Engineer: The target is shikimate kinase from Bacillota, with this sequence: MDMNNEQNIVIIGMPGSGKTTFGRRLAQCLDREFVDVDGYIEEMEGRTIAELFAVSEDCFRQAEIRASEKLAARKGIVVATGGGVVKRSENIDLLKQSGILIFLDRSPDDIVTDVDVSKRPLLAAGPQKVYELYRERIALYHHAGDYRIINKGAVEDVLQALTLLAQKILQR

The starting design is a 64-residue minibinder: MKKYKNDYDFIYQLFKEVFPAEANKGLSKKTIISFVKDMAEEFLGEPEFAKEAEEILKIIKKLE

Co-folded model of the target and the binder:
Amino acid sequence: MDMNNEQNIVIIGMPGSGKTTFGRRLAQCLDREFVDVDGYIEEMEGRTIAELFAVSEDCFRQAEIRASEKLAARKGIVVATGGGVVKRSENIDLLKQSGILIFLDRSPDDIVTDVDVSKRPLLAAGPQKVYELYRERIALYHHAGDYRIINKGAVEDVLQALTLLAQKILQR
Amino acid sequence: MKKYKNDYDFIYQLFKEVFPAEANKGLSKKTIISFVKDMAEEFLGEPEFAKEAEEILKIIKKLE
Repeated sequence: MDMNNEQNIVIIGMPGSGKTTFGRRLAQCLDREFVDVDGYIEEMEGRTIAELFAVSEDCFRQAEIRASEKLAARKGIVVATGGGVVKRSENIDLLKQSGILIFLDRSPDDIVTDVDVSKRPLLAAGPQKVYELYRERIALYHHAGDYRIINKGAVEDVLQALTLLAQKILQR
Repeated sequence: MKKYKNDYDFIYQLFKEVFPAEANKGLSKKTIISFVKDMAEEFLGEPEFAKEAEEILKIIKKLE
């Protein structure tokens, strides 16, 4: 049976869920191109994401939609999305045209532990903000995701589970 | 705020705290930097975390 060489794999989930870490490694395992949406936005716009947010959140969200349009036209890639991609249904509608969405689900407690150790300005607002983002977005991730993988335990085990799922998806 | 010997020491300490299950595996400097870079990129798209994520990425760029 032939593997689907055109269908994209798109990883959604909280910031700190491991989307980029596991997405990059998944792409390597599948011998596919990896794209991080936030990096792609900066390249496309010629501005940093911080610069886009400084104009307004809507400025960034519109750039994110433009990036989703371009990535949806690509084939056979692995995409790691920004944590807020689910906030605009346009992104999800576009990305599902050519891709299967996997929700990489990591406990906010585990994410908070990682963020807290940095002792940065983000941490002055950060631990509670992670829980706030989770509460606001968890239903959106469940709604948008076609599949769900729990990120708990060793990196190797999570990567193996993700790779097996992606291979099964691509066999259709 | 902790003081670090140099930029790599900062990245290495962050790696140990963020990826504790990986910390005792004797990973290369390049691999450790990659883990921290990927983590920072995940926070780049969040307004509350973007400034710190950018600073981490600037430090990493100097090490690469």

How does it sit?

Analyst: Structures and outcomes alike are computed here, so every verdict is a prediction rather than a measurement. The binder's second helix makes much of the interface. Its Glu42 reaches into the target's Gly16 to Thr20 stretch, a phosphate-binding loop, with binder Phe35, Asp38 and Phe43 packing nearby. The other helices and loops add contacts around them. This design is our first reference.

Engineer: The first step changes binder Glu42 to Asp and Gly45 to Phe. What happens?

Analyst: Glu42 hydrogen-bonds to that target loop's backbone and pairs with its Lys19, while the Gly45 backbone bonds to target Asp38. By the model, the variant is less likely to bind. It has no reliable placement. Aspartate may fall short, or phenylalanine may strain the binder's loop.

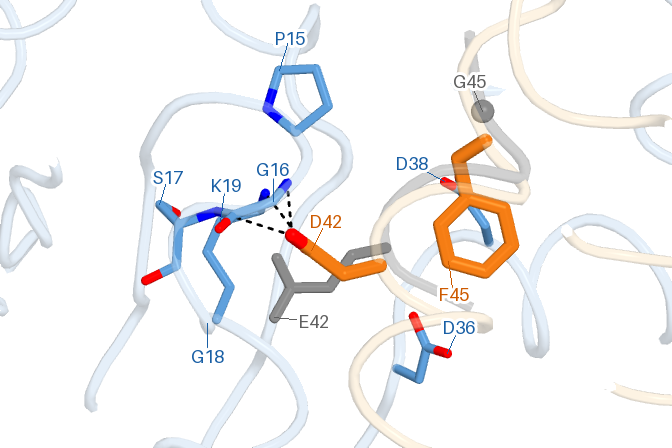
Glu42 to Asp and Gly45 to Phe near target Lys19 and Asp38, with old side chains gray, new ones orange and target residues blue. In every panel, a dashed line is a polar contact in that particular model; the text counts only contacts that most of the models share.

Engineer: What about Lys in the first helix, changing Glu17 to Lys?

Analyst: Glu17 rests against target Val117. The model finds this design more likely to bind, and it becomes the reference. Lys17 lies against target Thr113 and Asp114, where a positive charge probably suits the acidic surroundings.

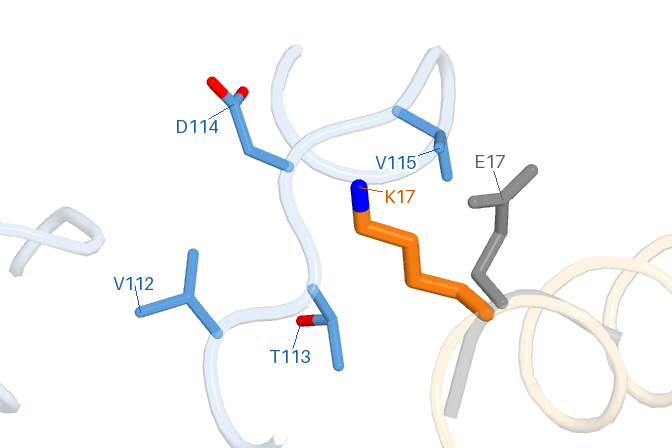
Glu17 to Lys beside target Thr113 and Asp114, with the old binder laid onto the new pose.

Engineer: And Glu22 to Gln, in the following loop?

Analyst: Glu22 touches target Val155 and hydrogen-bonds to its backbone. Predicted binding becomes less likely, so Glu22 stays. No dependable pose emerges, but the charged carboxylate may be the better partner for that backbone.

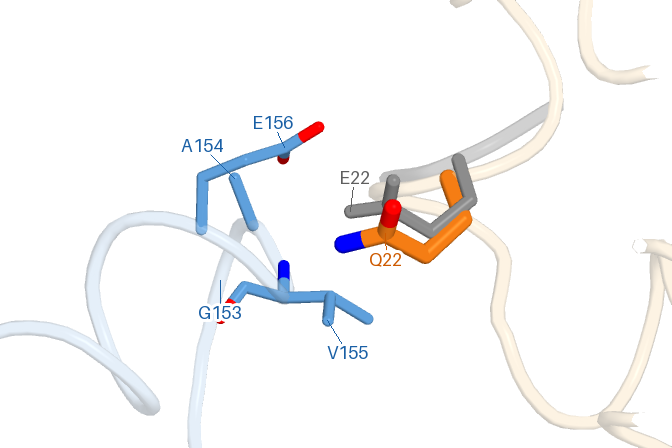
Glu22 to Gln near target Val155, with the variant laid onto the earlier pose.

Engineer: Ile59 to Val, in the third helix?

Analyst: Ile59 only grazes target Arg120. The variant is about as likely to bind, by the model, and the reference stands. Valine grazes the same residue, suggesting that the missing methyl group matters little.

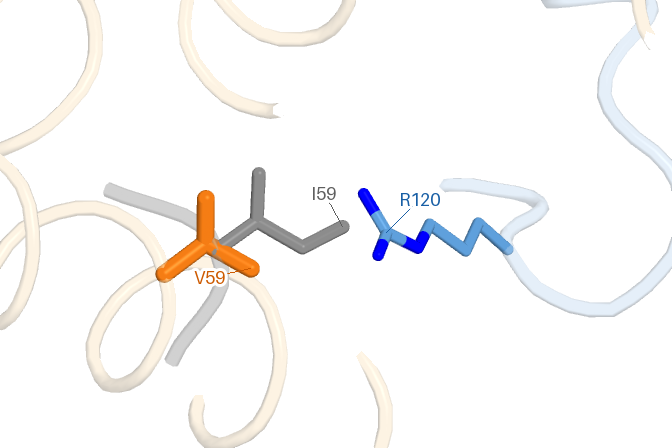
Ile59 to Val beside target Arg120.

Engineer: Next come Asp7 to Glu and Phe19 to Tyr together.

Analyst: Asp7, in the first helix, has no lasting target contact, and loop residue Phe19 brushes target Thr21 and Val155. The pair makes binding more likely in the model, and both carry forward. Glu7 forms a salt bridge with target Arg120, while Tyr19 hydrogen-bonds to Thr21 and packs against Val155. Longer reach and an added hydroxyl could each help, but their shares are unknown.

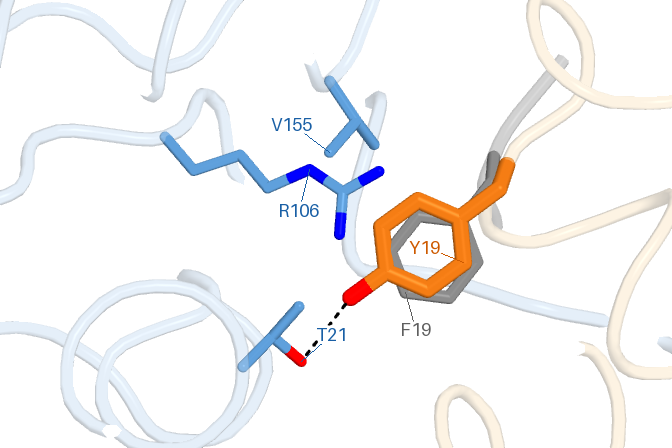
Phe19 to Tyr among target Thr21, Arg106 and Val155.

Engineer: How do Asp38 to His and Phe49 to Tyr fare?

Analyst: Binder Asp38 sits on target Thr20 and Thr21 and pairs with Arg24 and Arg25. Phe49, in a loop, meets target Leu123, Ala125 and Lys129. The model rates this variant far less likely to bind, and it is dropped. Its placement is uncertain. Losing an acid beside the arginines is a plausible cause, though a hydroxyl near the leucine could also cost.

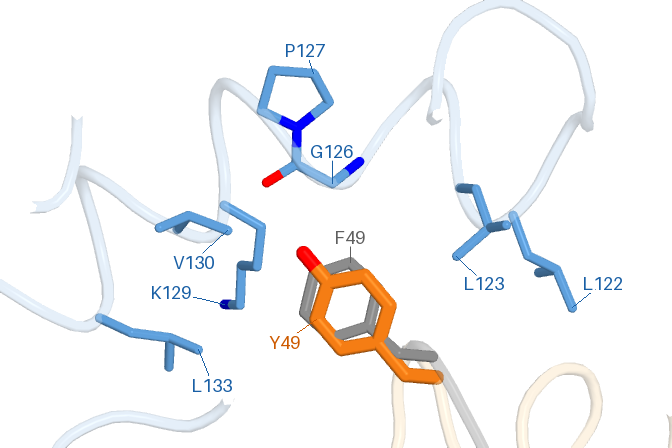
Phe49 to Tyr near target Leu123 and Lys129.

Engineer: What does Phe35 to Val do?

Analyst: The ring spans target Thr21, Arg25 and Val155. With valine, the design is predicted far less likely to bind, so the reference holds. The model cannot place it with confidence. A short, branched side chain probably cannot cover that surface, and it suits a helix less well.

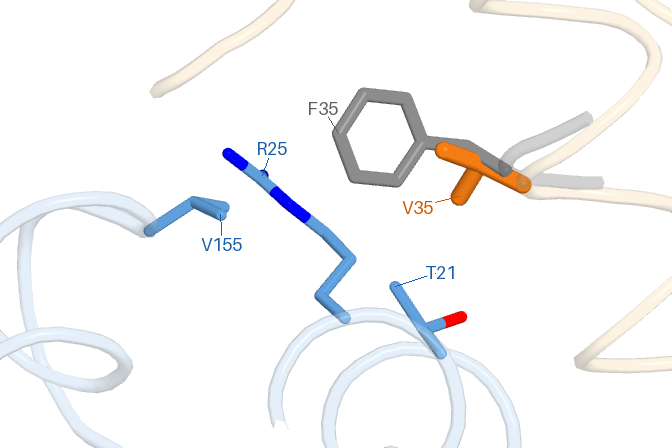
Phe35 to Val among target Thr21, Arg25 and Val155.

Engineer: And Glu7 to Phe?

Analyst: Glu7 holds the salt bridge to target Arg120. Binding is less likely, by the model, and glutamate stays. Phe7 finds no steady partner, and binder Tyr4 and Lys17 lose some packing, so the charge pair may help position this end of the binder.

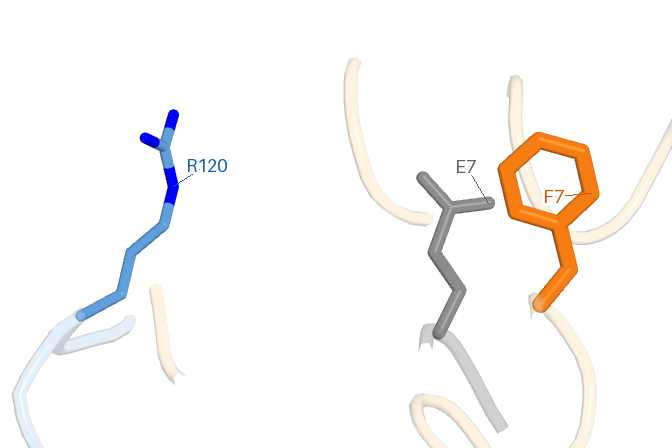
Glu7 to Phe beside target Arg120.

Engineer: This step combines Glu48 to Tyr with Ala53 to Val.

Analyst: Loop residue Glu48 forms a salt bridge with target Lys129, and Ala53, in the third helix, skims target Leu122. The combination comes out less likely to bind in the prediction and is set aside. Tyr48 still touches Lys129, and Val53 still only skims Leu122. The lost charge pair is the likelier cause, though it is not isolated.

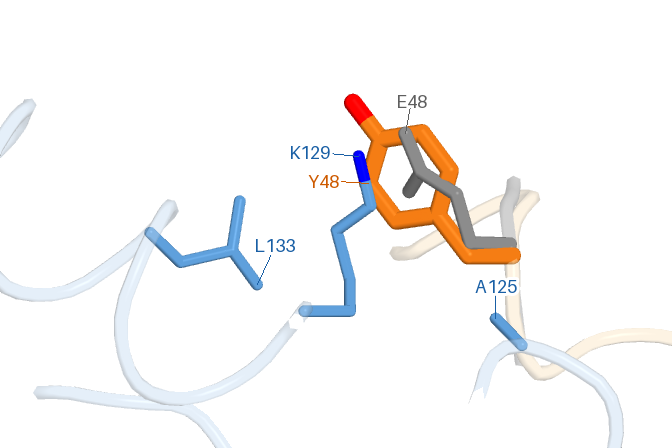
Glu48 to Tyr near target Ala125, Lys129 and Leu133.

Engineer: What of Phe10 to Tyr with Glu22 to Gln?

Analyst: Phe10, in the first helix, leans on target Arg120, and Glu22 bonds to the backbone of target Val155. By the model, this design is far less likely to bind, and neither change is kept. Tyr10 has no stable contact, and Gln22 hardly reaches Val155. The glutamine was already unfavorable alone, and the tyrosine may add to the loss.

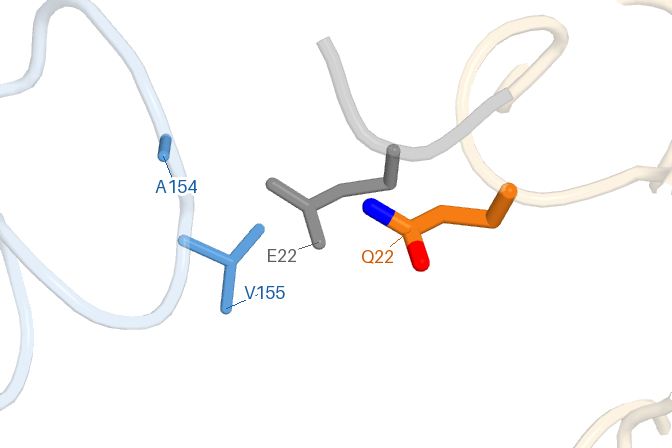
Glu22 to Gln beside target Ala154 and Val155.

Engineer: Phe35 to Lys with Pro47 to Ser?

Analyst: Phe35 covers the patch around target Arg25, and loop residue Pro47 rests on target Phe53. The prediction makes binding far less likely, leaving the reference in place. There is no trustworthy pose. Lysine would replace a ring with a positive charge beside an arginine, and serine may loosen the loop.

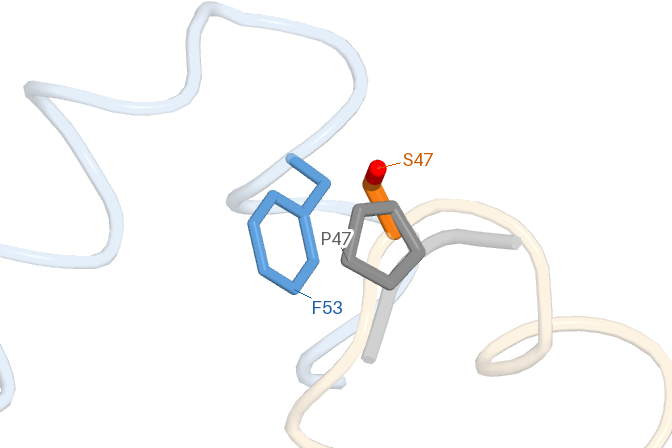
Pro47 to Ser beside target Phe53.

Engineer: Then Asp38 to Lys and Phe43 to Tyr.

Analyst: Binder Asp38 pairs with target Arg24 and Arg25, while Phe43 nestles among target Pro15, Gly16, Leu122 and Leu123. Far less likely to bind is the model's verdict, and both are discarded. The pose is unresolved. Repulsion from the arginines seems probable, though the hydroxyl may contribute.

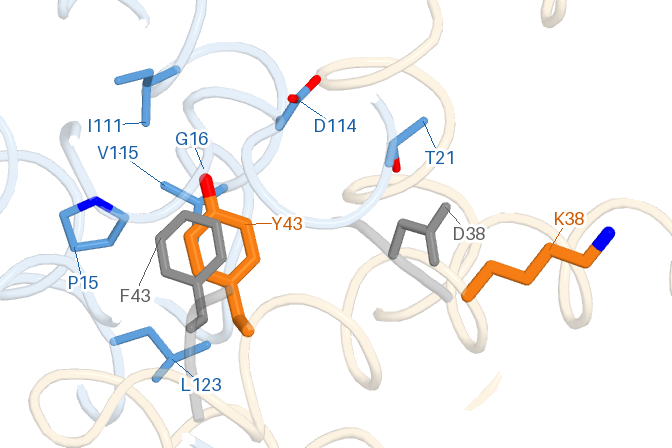
Phe43 to Tyr and Asp38 to Lys near target Pro15, Gly16, Thr21 and Leu123.

Engineer: What does Phe10 to Tyr do alone?

Analyst: Phe10 lies against target Arg120. The change leaves the design less likely to bind, by the model, so phenylalanine remains. Tyr10 only brushes target Leu122, which suggests the more polar ring does not settle in the same place.

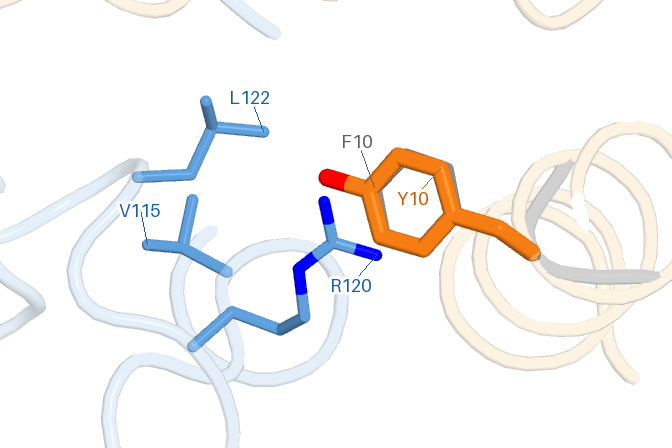
Phe10 to Tyr among target Val115, Arg120 and Leu122.

Engineer: And Glu42 to Gln?

Analyst: Glu42 bonds to the target backbone from Gly16 to Thr20 and pairs with Lys19. The model judges the variant far less likely to bind, and it is not kept. No convincing pose appears. Glutamine has similar length but no charge, so the site probably wants an anion where phosphate would sit.

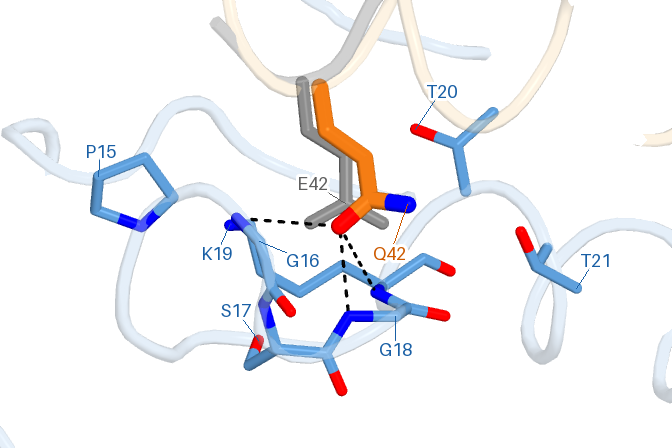
Glu42 to Gln against target Pro15 through Thr21.

Engineer: How about Phe35 to Tyr with Ala50 to Val?

Analyst: Phe35 contacts target Thr21, Arg25 and Val155, while binder Ala50, in the third helix, has no steady partner. Together the changes make binding more likely, by the model, giving a new reference. Tyr35 keeps the packing and hydrogen-bonds to Arg25, and Val50 reaches target Ala50 and Phe53. Either gain might outweigh the polar contacts lost nearby, including binder Asp38's salt bridge to Arg25.

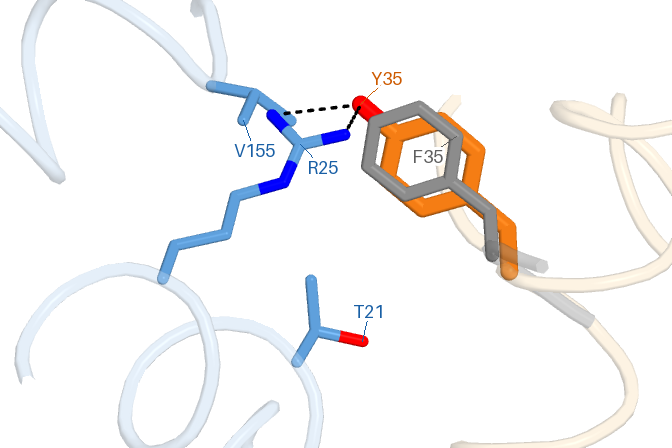
Phe35 to Tyr among target Thr21, Arg25 and Val155.

Engineer: Val18 to Thr, in the first helix?

Analyst: Val18 hydrogen-bonds through its backbone to target Arg106. The threonine version is predicted less likely to bind, so valine stays. Thr18 makes the same bond, and the contacts do not explain the result.

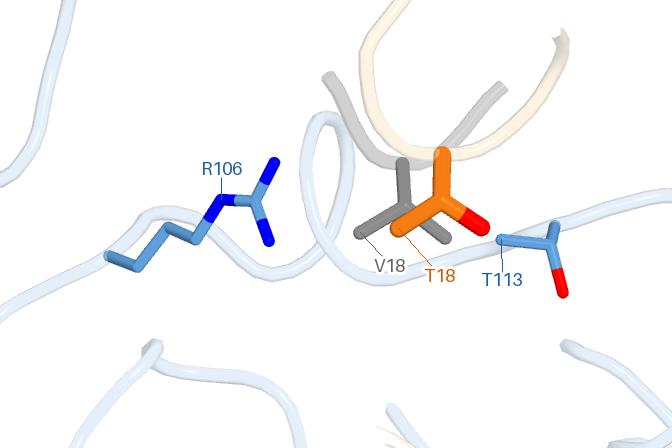
Val18 to Thr near target Arg106 and Thr113.

Engineer: Met39 to Tyr, in the second helix?

Analyst: Met39 makes no consistent target contact. With tyrosine, the design is more likely to bind in the model and takes over as the reference. Tyr39 packs against target Gly16 and Leu122 and hydrogen-bonds to the Ile111 backbone. The ring seems to fill unused space while giving its hydroxyl a partner.

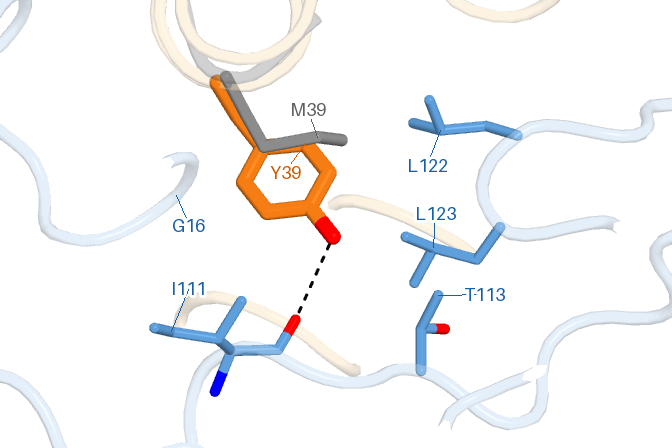
Met39 to Tyr among target Gly16, Ile111 and Leu122.

Engineer: And Phe43 to Tyr by itself?

Analyst: Phe43 touches target Pro15, Gly16, Leu122 and Leu123. Modelled binding becomes less likely, and the change is dropped. Tyr43 keeps Pro15 and Gly16 but loses the leucines, perhaps because a hydroxyl fits poorly against that nonpolar surface.

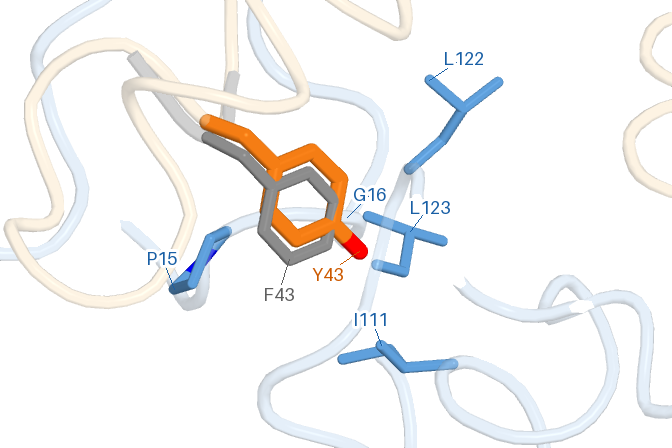
Phe43 to Tyr among target Pro15, Gly16, Leu122 and Leu123.

Engineer: Which design comes out best overall?

Analyst: The one carrying Asp7 to Glu, Glu17 to Lys, Phe19 to Tyr, Phe35 to Tyr, Met39 to Tyr and Ala50 to Val. By the model, it is far more likely to bind than the start, with a confidently predicted interface.

Its sequence is: MKKYKNEYDFIYQLFKKVYPAEANKGLSKKTIISYVKDYAEEFLGEPEFVKEAEEILKIIKKLE

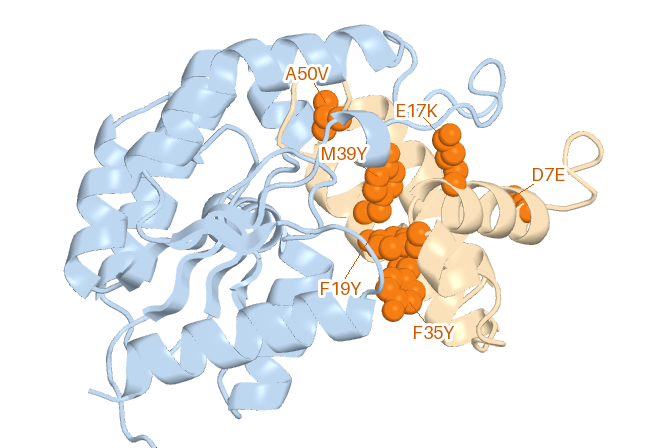
The whole final complex, with the target pale blue, the binder pale orange and side chains that differ from the start as orange spheres.

Engineer: So what does this target want from a binder?

Analyst: The predictions favor a helix that places glutamate at binder position 42 in the phosphate-binding loop, with aromatic rings around it. That means tyrosine at 35 and 39, where the hydroxyls find partners, and phenylalanine at 43, against the target's leucines. Farther out, they favor Phe10, Lys17 near target Asp114, and Glu22 at the backbone of target Val155. Binder Glu7 is preferred to phenylalanine, although its salt bridge is not among the final contacts.

Paired changes also point, less firmly, to binder Asp38 and Glu48 facing positive target residues, and to binder Tyr19 and Val50 extending the packing. The predictions disfavor neutralizing Glu42 or Glu22, shrinking the ring at 35, and adding hydroxyls at 10, 18 or 43. Lysine facing the target's Arg24 and Arg25 is probably best avoided too.